# Reshaping an antibody Fv against a Cysteiniphilum antidote protein

The surface this antibody covers is mostly helical, with aromatic and small hydrophobic side chains, several acidic residues and short stretches of loop. It belongs to an addiction module antidote protein from Cysteiniphilum.

Target sequence: MNKNIEQNTTDYHAHLIQSLHDKEEAVAYLEVALEEYENDGDSQAFMLALKNIVEAQGGVGSLSKKTGLDRAHLYRVLSSKGNPRFITLGNILKALGFKLSVNSV

Starting heavy-chain and light-chain variable domains: VH: EVQLVQSGAEVKKPGESLRISCKGSGYKFTFSPTSWVRQMPGKGLEWMGRIYVLAGIANYSPSFQGHVTLSADKSISTAYLQWSSLKASDTAIYYCARDKFGYRNVQDSWGQGTLVTVSS VL: DIQMTQSPSSLSASVGDRVTITCRASQSIDDDVNWYQQKPGKAPKLLIYAASNLGSGVPSRFSGRLSGTDFTLTISSLQPEDFATYYCQQGLTDPLTFGQGTKVEIK

Here is the predicted structure of the unmutated complex.
Amino acid sequence: MNKNIEQNTTDYHAHLIQSLHDKEEAVAYLEVALEEYENDGDSQAFMLALKNIVEAQGGVGSLSKKTGLDRAHLYRVLSSKGNPRFITLGNILKALGFKLSVNSV
Amino acid sequence: EVQLVQSGAEVKKPGESLRISCKGSGYKFTFSPTSWVRQMPGKGLEWMGRIYVLAGIANYSPSFQGHVTLSADKSISTAYLQWSSLKASDTAIYYCARDKFGYRNVQDSWGQGTLVTVSS
Amino acid sequence: DIQMTQSPSSLSASVGDRVTITCRASQSIDDDVNWYQQKPGKAPKLLIYAASNLGSGVPSRFSGRLSGTDFTLTISSLQPEDFATYYCQQGLTDPLTFGQGTKVEIK
């Protein structure tokens, strides 16, 4: 019935990205991504989650400036097939304002 | 562990309303869409729609648009499937399922199903 | 709507047999195909997602492949617990659609 309702129900990705503009929500999302990875070992899902956070937190352009890595390199690293070295991942997380921590289970 | 627990079986008459529920646990409910799937007696699986809990927005299969309403209460991690006026042809088992985190449209965890019987 | 045509609709097999189930999409869907197993009276269980990835806890005897719009599920050595109905599903575009199912029975 309402055109606005139909338009809004087809764009999950846009709603997700908007929610991730909030830094606390982005941290919660990354924590969930790590927890899901621990359960199923799916690195593609983790890399897609990281890409979503980068899109919400200023995009690849901002990240490129903060890390010193060129945009093409960052697109490859953040792809679902990406496999960054640990140091590269650490630099990306630091540039996003995140800190790695470890908990025993 | 990821779990979806559905409300119990229902026996109703045509024209009555009904709301069945699906409570998720062991995962962040708002970060995974919840789908509903119908299985009529002796038949295959039919996707009815999904609710994007984070946005509070539902998408419907054309076959169910206008006949059912999907909603959620994120404070209790519960999704709902609702009919305002049941038909005898609504007799089926209804499953809820969440989408796998990070993926689109991959139902990796399912509720146990709710049998709805609609007869005069 | 994207139709998923599944074949065969049923088959009989013995423990240890290699079983192949085929699903064809009515148009290109990349690798957006999932496979589910459903036992009588039970909810479906994810076996394969994105055409070839094993679901969590799924035995390695299950595998998925794609070629164009043809998708196959293979069980390399059928076990007693594998007698069930199998469904393919396209996940590219709404409405999500399932194949009609393949019932695998004991010979």

All structures and binding effects here are predicted by computation, not measured in a laboratory. Numbering is sequential along each chain and follows no antibody scheme.

At the start, heavy-chain CDR-H2 lies against target Y12, H15 and L16. Heavy-chain F31 and F101 share target Y29 and V32, while heavy-chain R98 and K100 pair with the acidic patch of target E36, D40 and D42. Each step modifies the running best, and its replacements carry forward only if the prediction improves.

## Step 1: heavy-chain S32→R, A55→N and R104→F

Predicted affinity is essentially unchanged, so the starting design remains the running best. In CDR-H1, R32 adds a salt bridge to target E36, and in CDR-H3, F104 finds target N4, I5 and Y12. N55 touches target H15, as alanine does. Heavy-chain R98 loses its bridge to E36, however, and K100 trades target D42 for E36, so gains and losses may cancel.

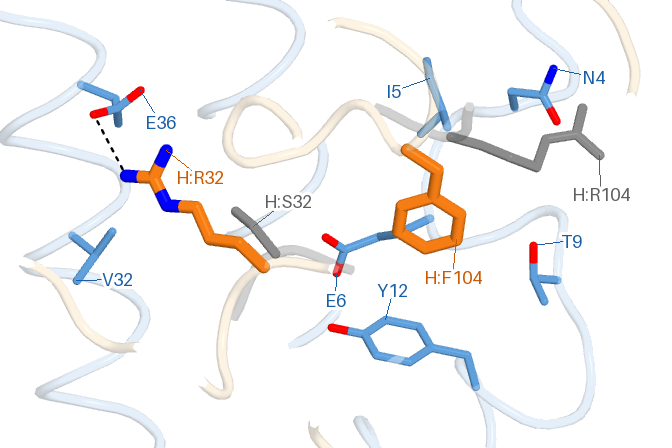
Heavy-chain R104→F and S32→R near target N4, I5, Y12 and E36, with old side chains gray, new ones orange and target residues blue. Each close-up shows one of several predicted models, with close polar atoms joined by dashes; only those that persist from model to model count as bonds in the text.

## Step 2: heavy-chain G102→L and Y103→R, light-chain Y49→D

This design is predicted to bind better and becomes the running best. In CDR-H3, L102 reaches target A49, where glycine offers no side chain. R103 turns tyrosine's hydrogen bond with target D42 into a salt bridge and also hydrogen-bonds to target Q44.

The light-chain framework replacement gives up a hydrogen bond to D42, and the pose shifts. Added hydrophobic contact and complementary charge plausibly outweigh the losses, though the three contributions cannot be separated.

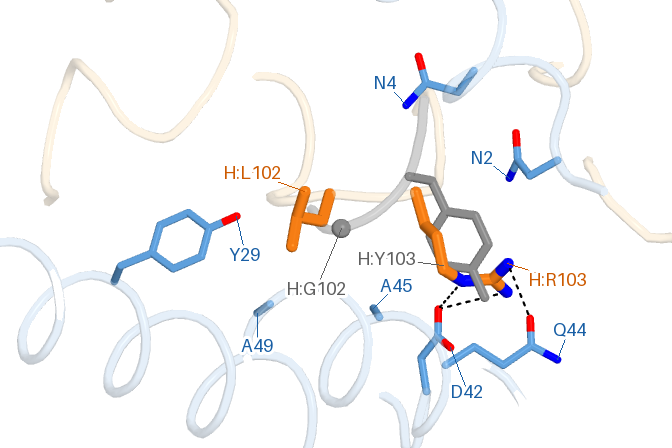
Heavy-chain Y103→R and G102→L beside target D42, Q44, A45 and A49.

## Step 3: heavy-chain S32→R and F101→L, light-chain L92→D

The modelled interaction gets stronger, and all three replacements carry forward. R32 again bridges to target E36, where serine has no lasting contact. L101 still covers target Y29, V32 and A33, and its backbone hydrogen-bonds to E36. In CDR-L3, D92 only grazes target K3, which leucine rests against. The new charge pair is a tempting explanation, but it also appears in step 1 without a net gain.

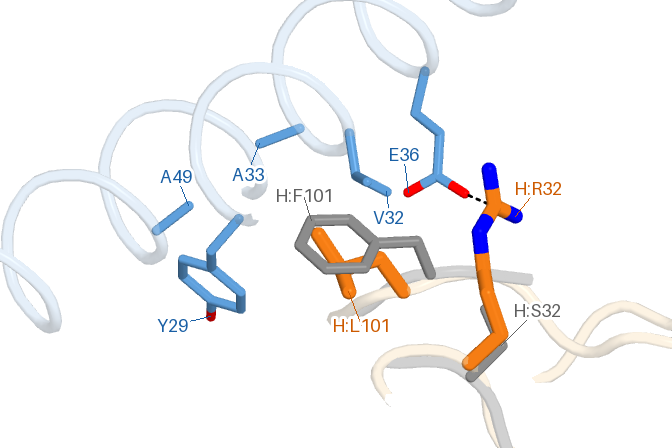
Heavy-chain F101→L and S32→R with target Y29, V32, A33 and E36.

## Step 4: heavy-chain R32→D, L101→P and N105→L

Predicted affinity is far lower, and the running best stands. No reliable bound arrangement emerges, so only the old contacts offer clues. Aspartate would face target E36 with a like charge, proline lacks the backbone NH that may bond to E36, and leucine cannot reproduce asparagine's hydrogen bond to target N4.

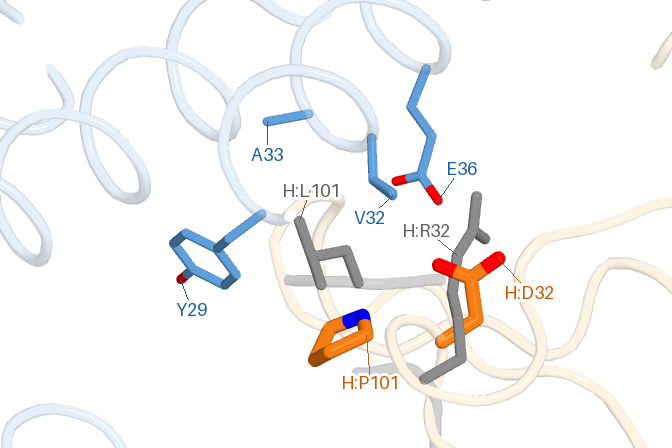
Heavy-chain L101→P and R32→D, shown with target Y29, V32, A33 and E36.

## Step 5: heavy-chain F31→L and Y52→V, light-chain D32→R

The variant is predicted to bind worse and is set aside. L31 keeps target A28 and Y29 but no longer reaches E25. V52 still meets target Y12, and light-chain position 32 only brushes target K3 with either charge. Exchanging two aromatic rings for smaller side chains probably leaves the surface less well covered.

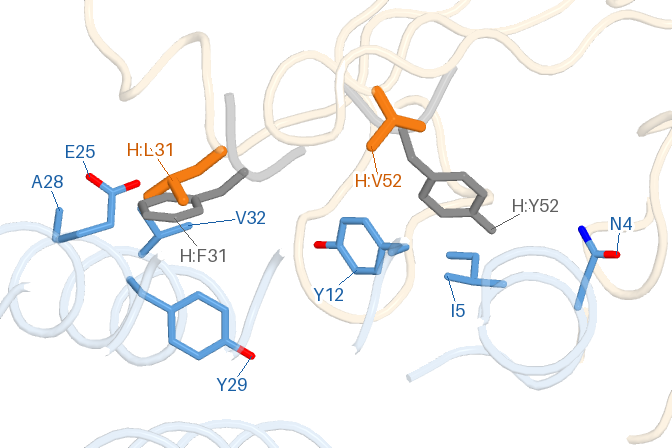
Heavy-chain F31→L and Y52→V near target Y12, E25, A28 and Y29.

## Step 6: heavy-chain R104→F

On its own, this replacement weakens the modelled interaction and is dropped. Arginine hardly reaches target D42, whereas phenylalanine lies against target N4 and N8 and makes a backbone hydrogen bond to N4. Yet the pose shifts, heavy-chain L102 loses target L48, and heavy-chain R103 loses its hydrogen bond to target Q44. New contacts at one position can apparently cost more among its neighbors.

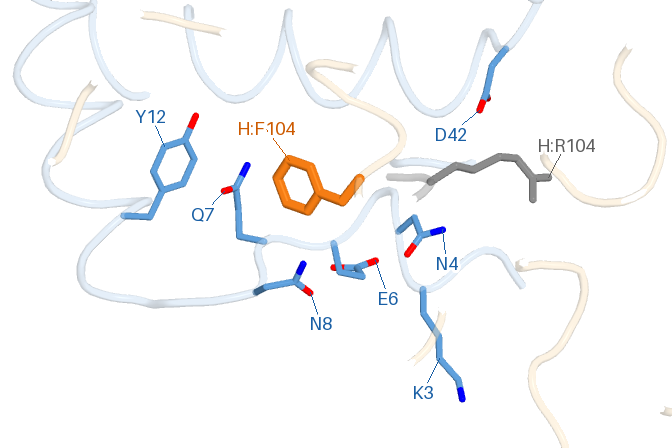
Heavy-chain R104→F with target N4, N8 and D42.

## Step 7: heavy-chain K28→R, I57→E and L101→F

Predicted affinity is higher, giving a new running best. In CDR-H1, R28 exchanges lysine's contact with target V32 for a salt bridge to target E25. The restored F101 spans target Y29, V32, A33, E36 and A49.

In CDR-H2, isoleucine's packing against target D11 and Y12 gives way to hydrogen bonds from E57 to the backbone of target T10, D11 and Y12, and to the T10 side chain. A carboxylate suits exposed backbone NH groups, which may offset the nearby negative charge of D11. Any of the three replacements could contribute.

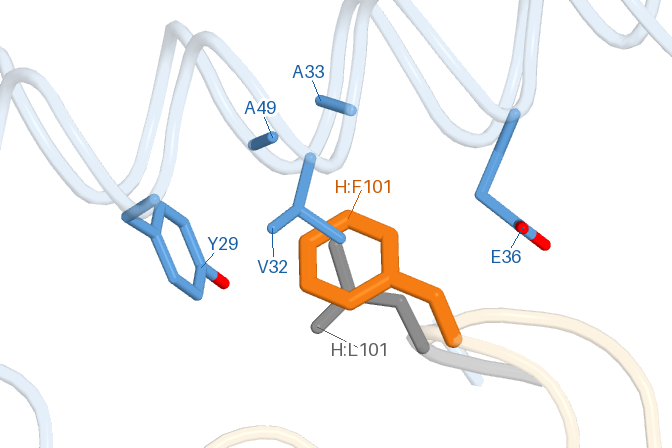
Heavy-chain L101→F among target Y29, V32, A33, E36 and A49.

## Step 8: heavy-chain A55→N

With this single replacement the antibody is predicted to bind better, and N55 joins the running best. Alanine and asparagine both touch target Y12 and H15, so the contacts do not explain the gain. The same replacement is part of the neutral step 1, where its companions or the different background may hide its value.

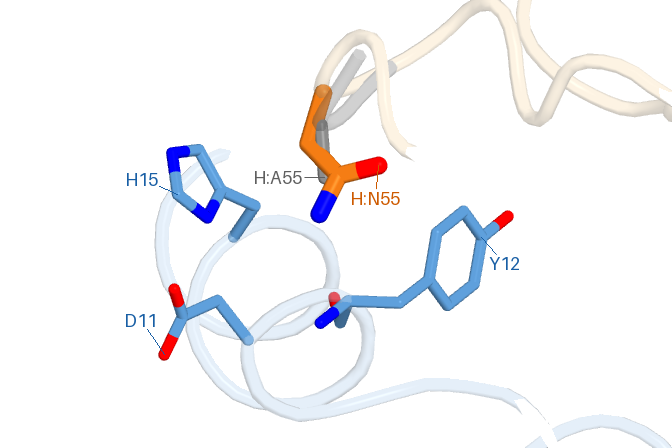
Heavy-chain A55→N beside target D11, Y12 and H15.

## Step 9: heavy-chain R50→I, Y52→A and L102→Q

The modelled interaction gets much weaker, so none is kept. Position 50 has little target contact either way. A52 keeps target Y12 but loses T9, and nearby heavy-chain E57 loses hydrogen bonds to target T10 and D11. Q102 makes new hydrogen bonds but brings a polar amide to leucine's hydrophobic site at target A45, L48 and A49. Both CDR-H2 and CDR-H3 may therefore fit less well.

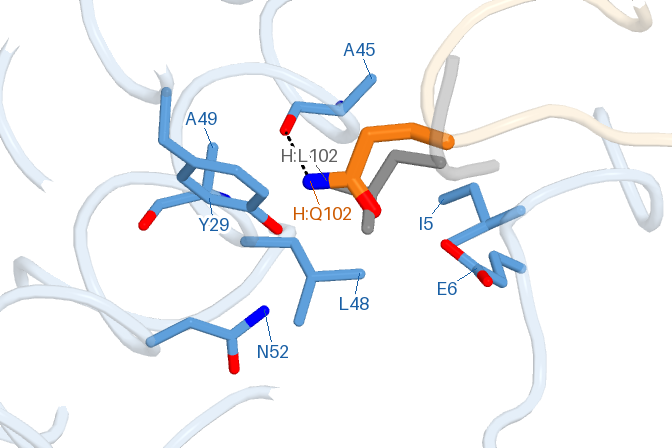
Heavy-chain L102→Q near target E6, A45, L48 and A49.

## Step 10: heavy-chain Y52→F, L54→Y and K100→N

This combination is predicted to bind far worse and is discarded. It cannot be placed on the target with confidence. In the running best, Y52 meets target T9 and Y12, L54 nestles against target Y12, H15 and L16, and K100 pairs with target D40. A missing hydroxyl, an oversized ring or a lost charge could each be responsible.

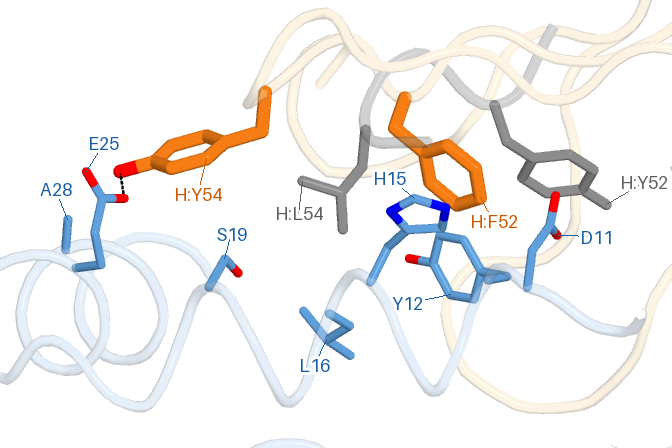
Heavy-chain Y52→F and L54→Y, shown with target Y12, H15 and L16.

## Step 11: light-chain V33→L

Predicted affinity stays about level, and valine is retained. Neither side chain at this CDR-L1 position makes a persistent target contact. A salt bridge appears between heavy-chain R104 and target D42, with no evident benefit.

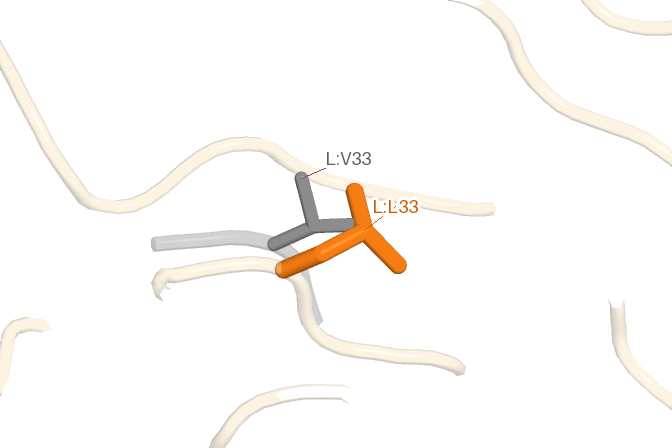
Light-chain V33→L, with no target residue close enough to draw.

## Step 12: heavy-chain N55→R and E57→I, light-chain D94→L

A large drop in predicted affinity rules this variant out. R55 gains a salt bridge to target D11 but leaves Y12, and light-chain L94 finds target Q7. Meanwhile, I57 can only rest against target D11 and Y12, without glutamate's hydrogen bonds, and heavy-chain N59 loses its bond to the target N8 backbone. Read alongside step 7, this suggests that the hydrogen-bond network matters more than the new contacts.

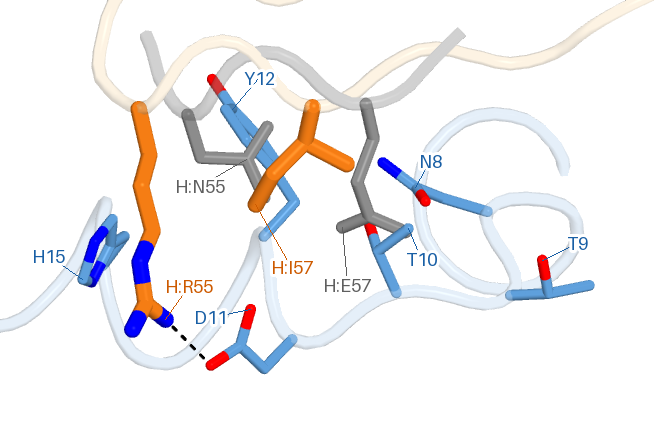
Heavy-chain E57→I and N55→R along target T9, T10, D11, Y12 and H15.

## Step 13: heavy-chain F31→P, N55→R and N105→Y

The design is predicted to bind much worse, leaving the running best in place. P31 loses target E25, R55 extends to target L16, and Y105 swaps a hydrogen bond with target N4 for contact with I5. The pose shifts, moving heavy-chain R28 from target E25 to target E31. Proline may distort CDR-H1, although the two bulkier replacements could also displace the antibody.

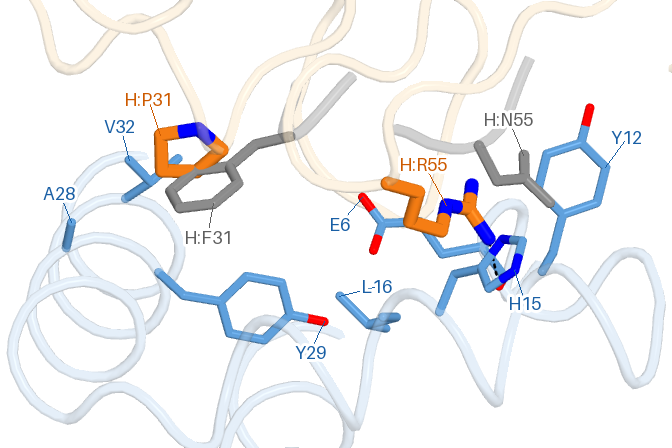
Heavy-chain N55→R and F31→P with target Y12, H15, L16, A28, Y29 and V32.

## Step 14: heavy-chain F31→E

This replacement alone makes predicted affinity far lower and is rejected. Phenylalanine covers target E25, A28, Y29 and V32, whereas glutamate packs only against Y29 and brings its charge close to E25. Lost hydrophobic contact and repulsion are the likely causes. Unlike heavy-chain E57, this glutamate gains no hydrogen bonds to compensate for an acidic neighbor.

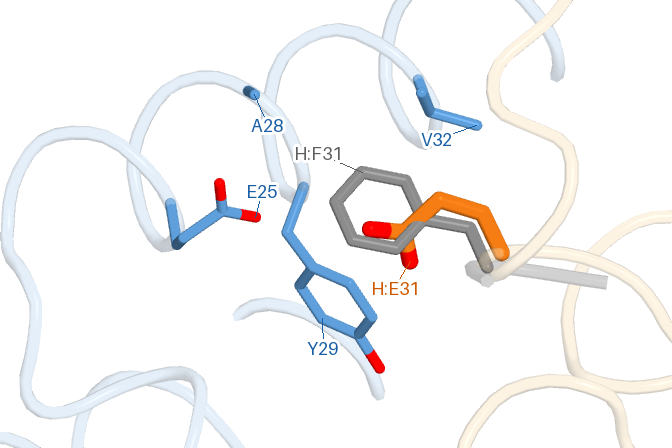
Heavy-chain F31→E facing target E25, A28, Y29 and V32.

## Step 15: heavy-chain T30→I, F31→L and F101→E

The modelled interaction weakens sharply, and the running best is unchanged. I30 gains contact with target A28, and L31 holds target A28, Y29 and V32. E101, however, abandons phenylalanine's hydrophobic patch and merely skims target E36. The pose shifts, and heavy-chain E57 loses its hydrogen bonds to target T10. Negative charge at position 101 is a likely cause, though it is not tested alone.

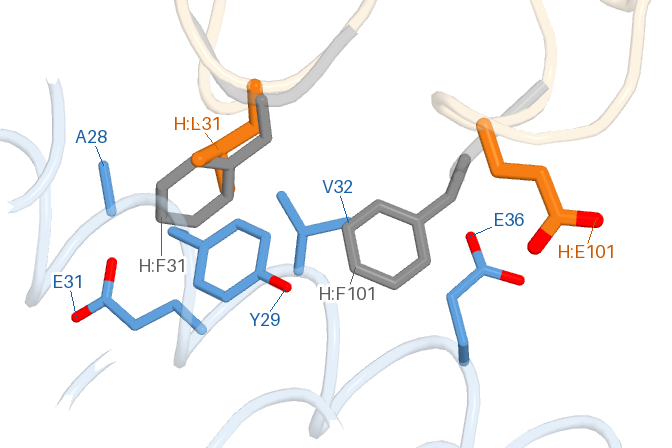
Heavy-chain F31→L and F101→E near target A28, Y29, V32 and E36, with the old binder laid onto the new pose.

## The resulting design

The overall best comes from step 8 and is predicted to bind far better than the start, with a confidently modelled interface. It carries heavy-chain K28→R, S32→R, A55→N, I57→E, G102→L and Y103→R, plus light-chain Y49→D and L92→D.

Final sequences: VH: EVQLVQSGAEVKKPGESLRISCKGSGYRFTFRPTSWVRQMPGKGLEWMGRIYVLNGEANYSPSFQGHVTLSADKSISTAYLQWSSLKASDTAIYYCARDKFLRRNVQDSWGQGTLVTVSS VL: DIQMTQSPSSLSASVGDRVTITCRASQSIDDDVNWYQQKPGKAPKLLIDAASNLGSGVPSRFSGRLSGTDFTLTISSLQPEDFATYYCQQGDTDPLTFGQGTKVEIK

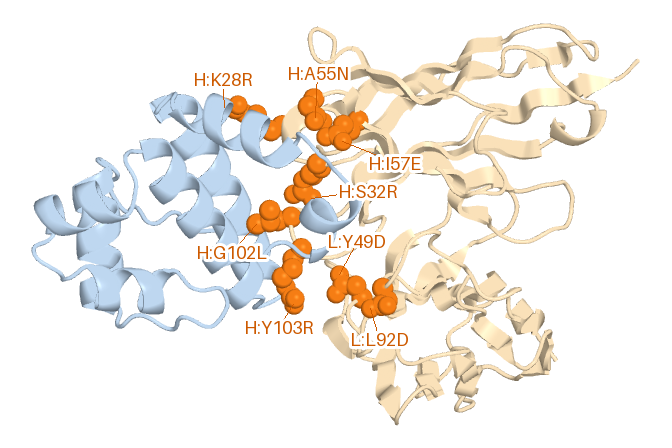
The whole final complex, with the target pale blue, the binder pale orange and side chains that differ from the start as orange spheres.

## What this target wants from a binder

The predictions favor a hydrophobic center supplied by the heavy chain: F31 and F101 over target Y29 and V32, L102 against target A45, L48 and A49, and Y52 and L54 around target Y12. Leucine also appears tolerated at position 101.

Around that center, they favor complementary charges. Heavy-chain R28, R32, K100 and R103 pair with target E25, E36, D40 and D42, respectively, and light-chain D92 pairs with target K3. In CDR-H2 they favor polar side chains, with E57 bonding to the target backbone from T10 to Y12 and N55 beside target H15. Only N55 shows its benefit in isolation.

The predictions disfavor glutamate at heavy-chain position 31 and phenylalanine at 104. Evidence from combined replacements also argues against acids at heavy-chain 32 or 101, proline at 31 or 101, small side chains at 52, arginine at 55 and giving up the hydrogen bonds at 57.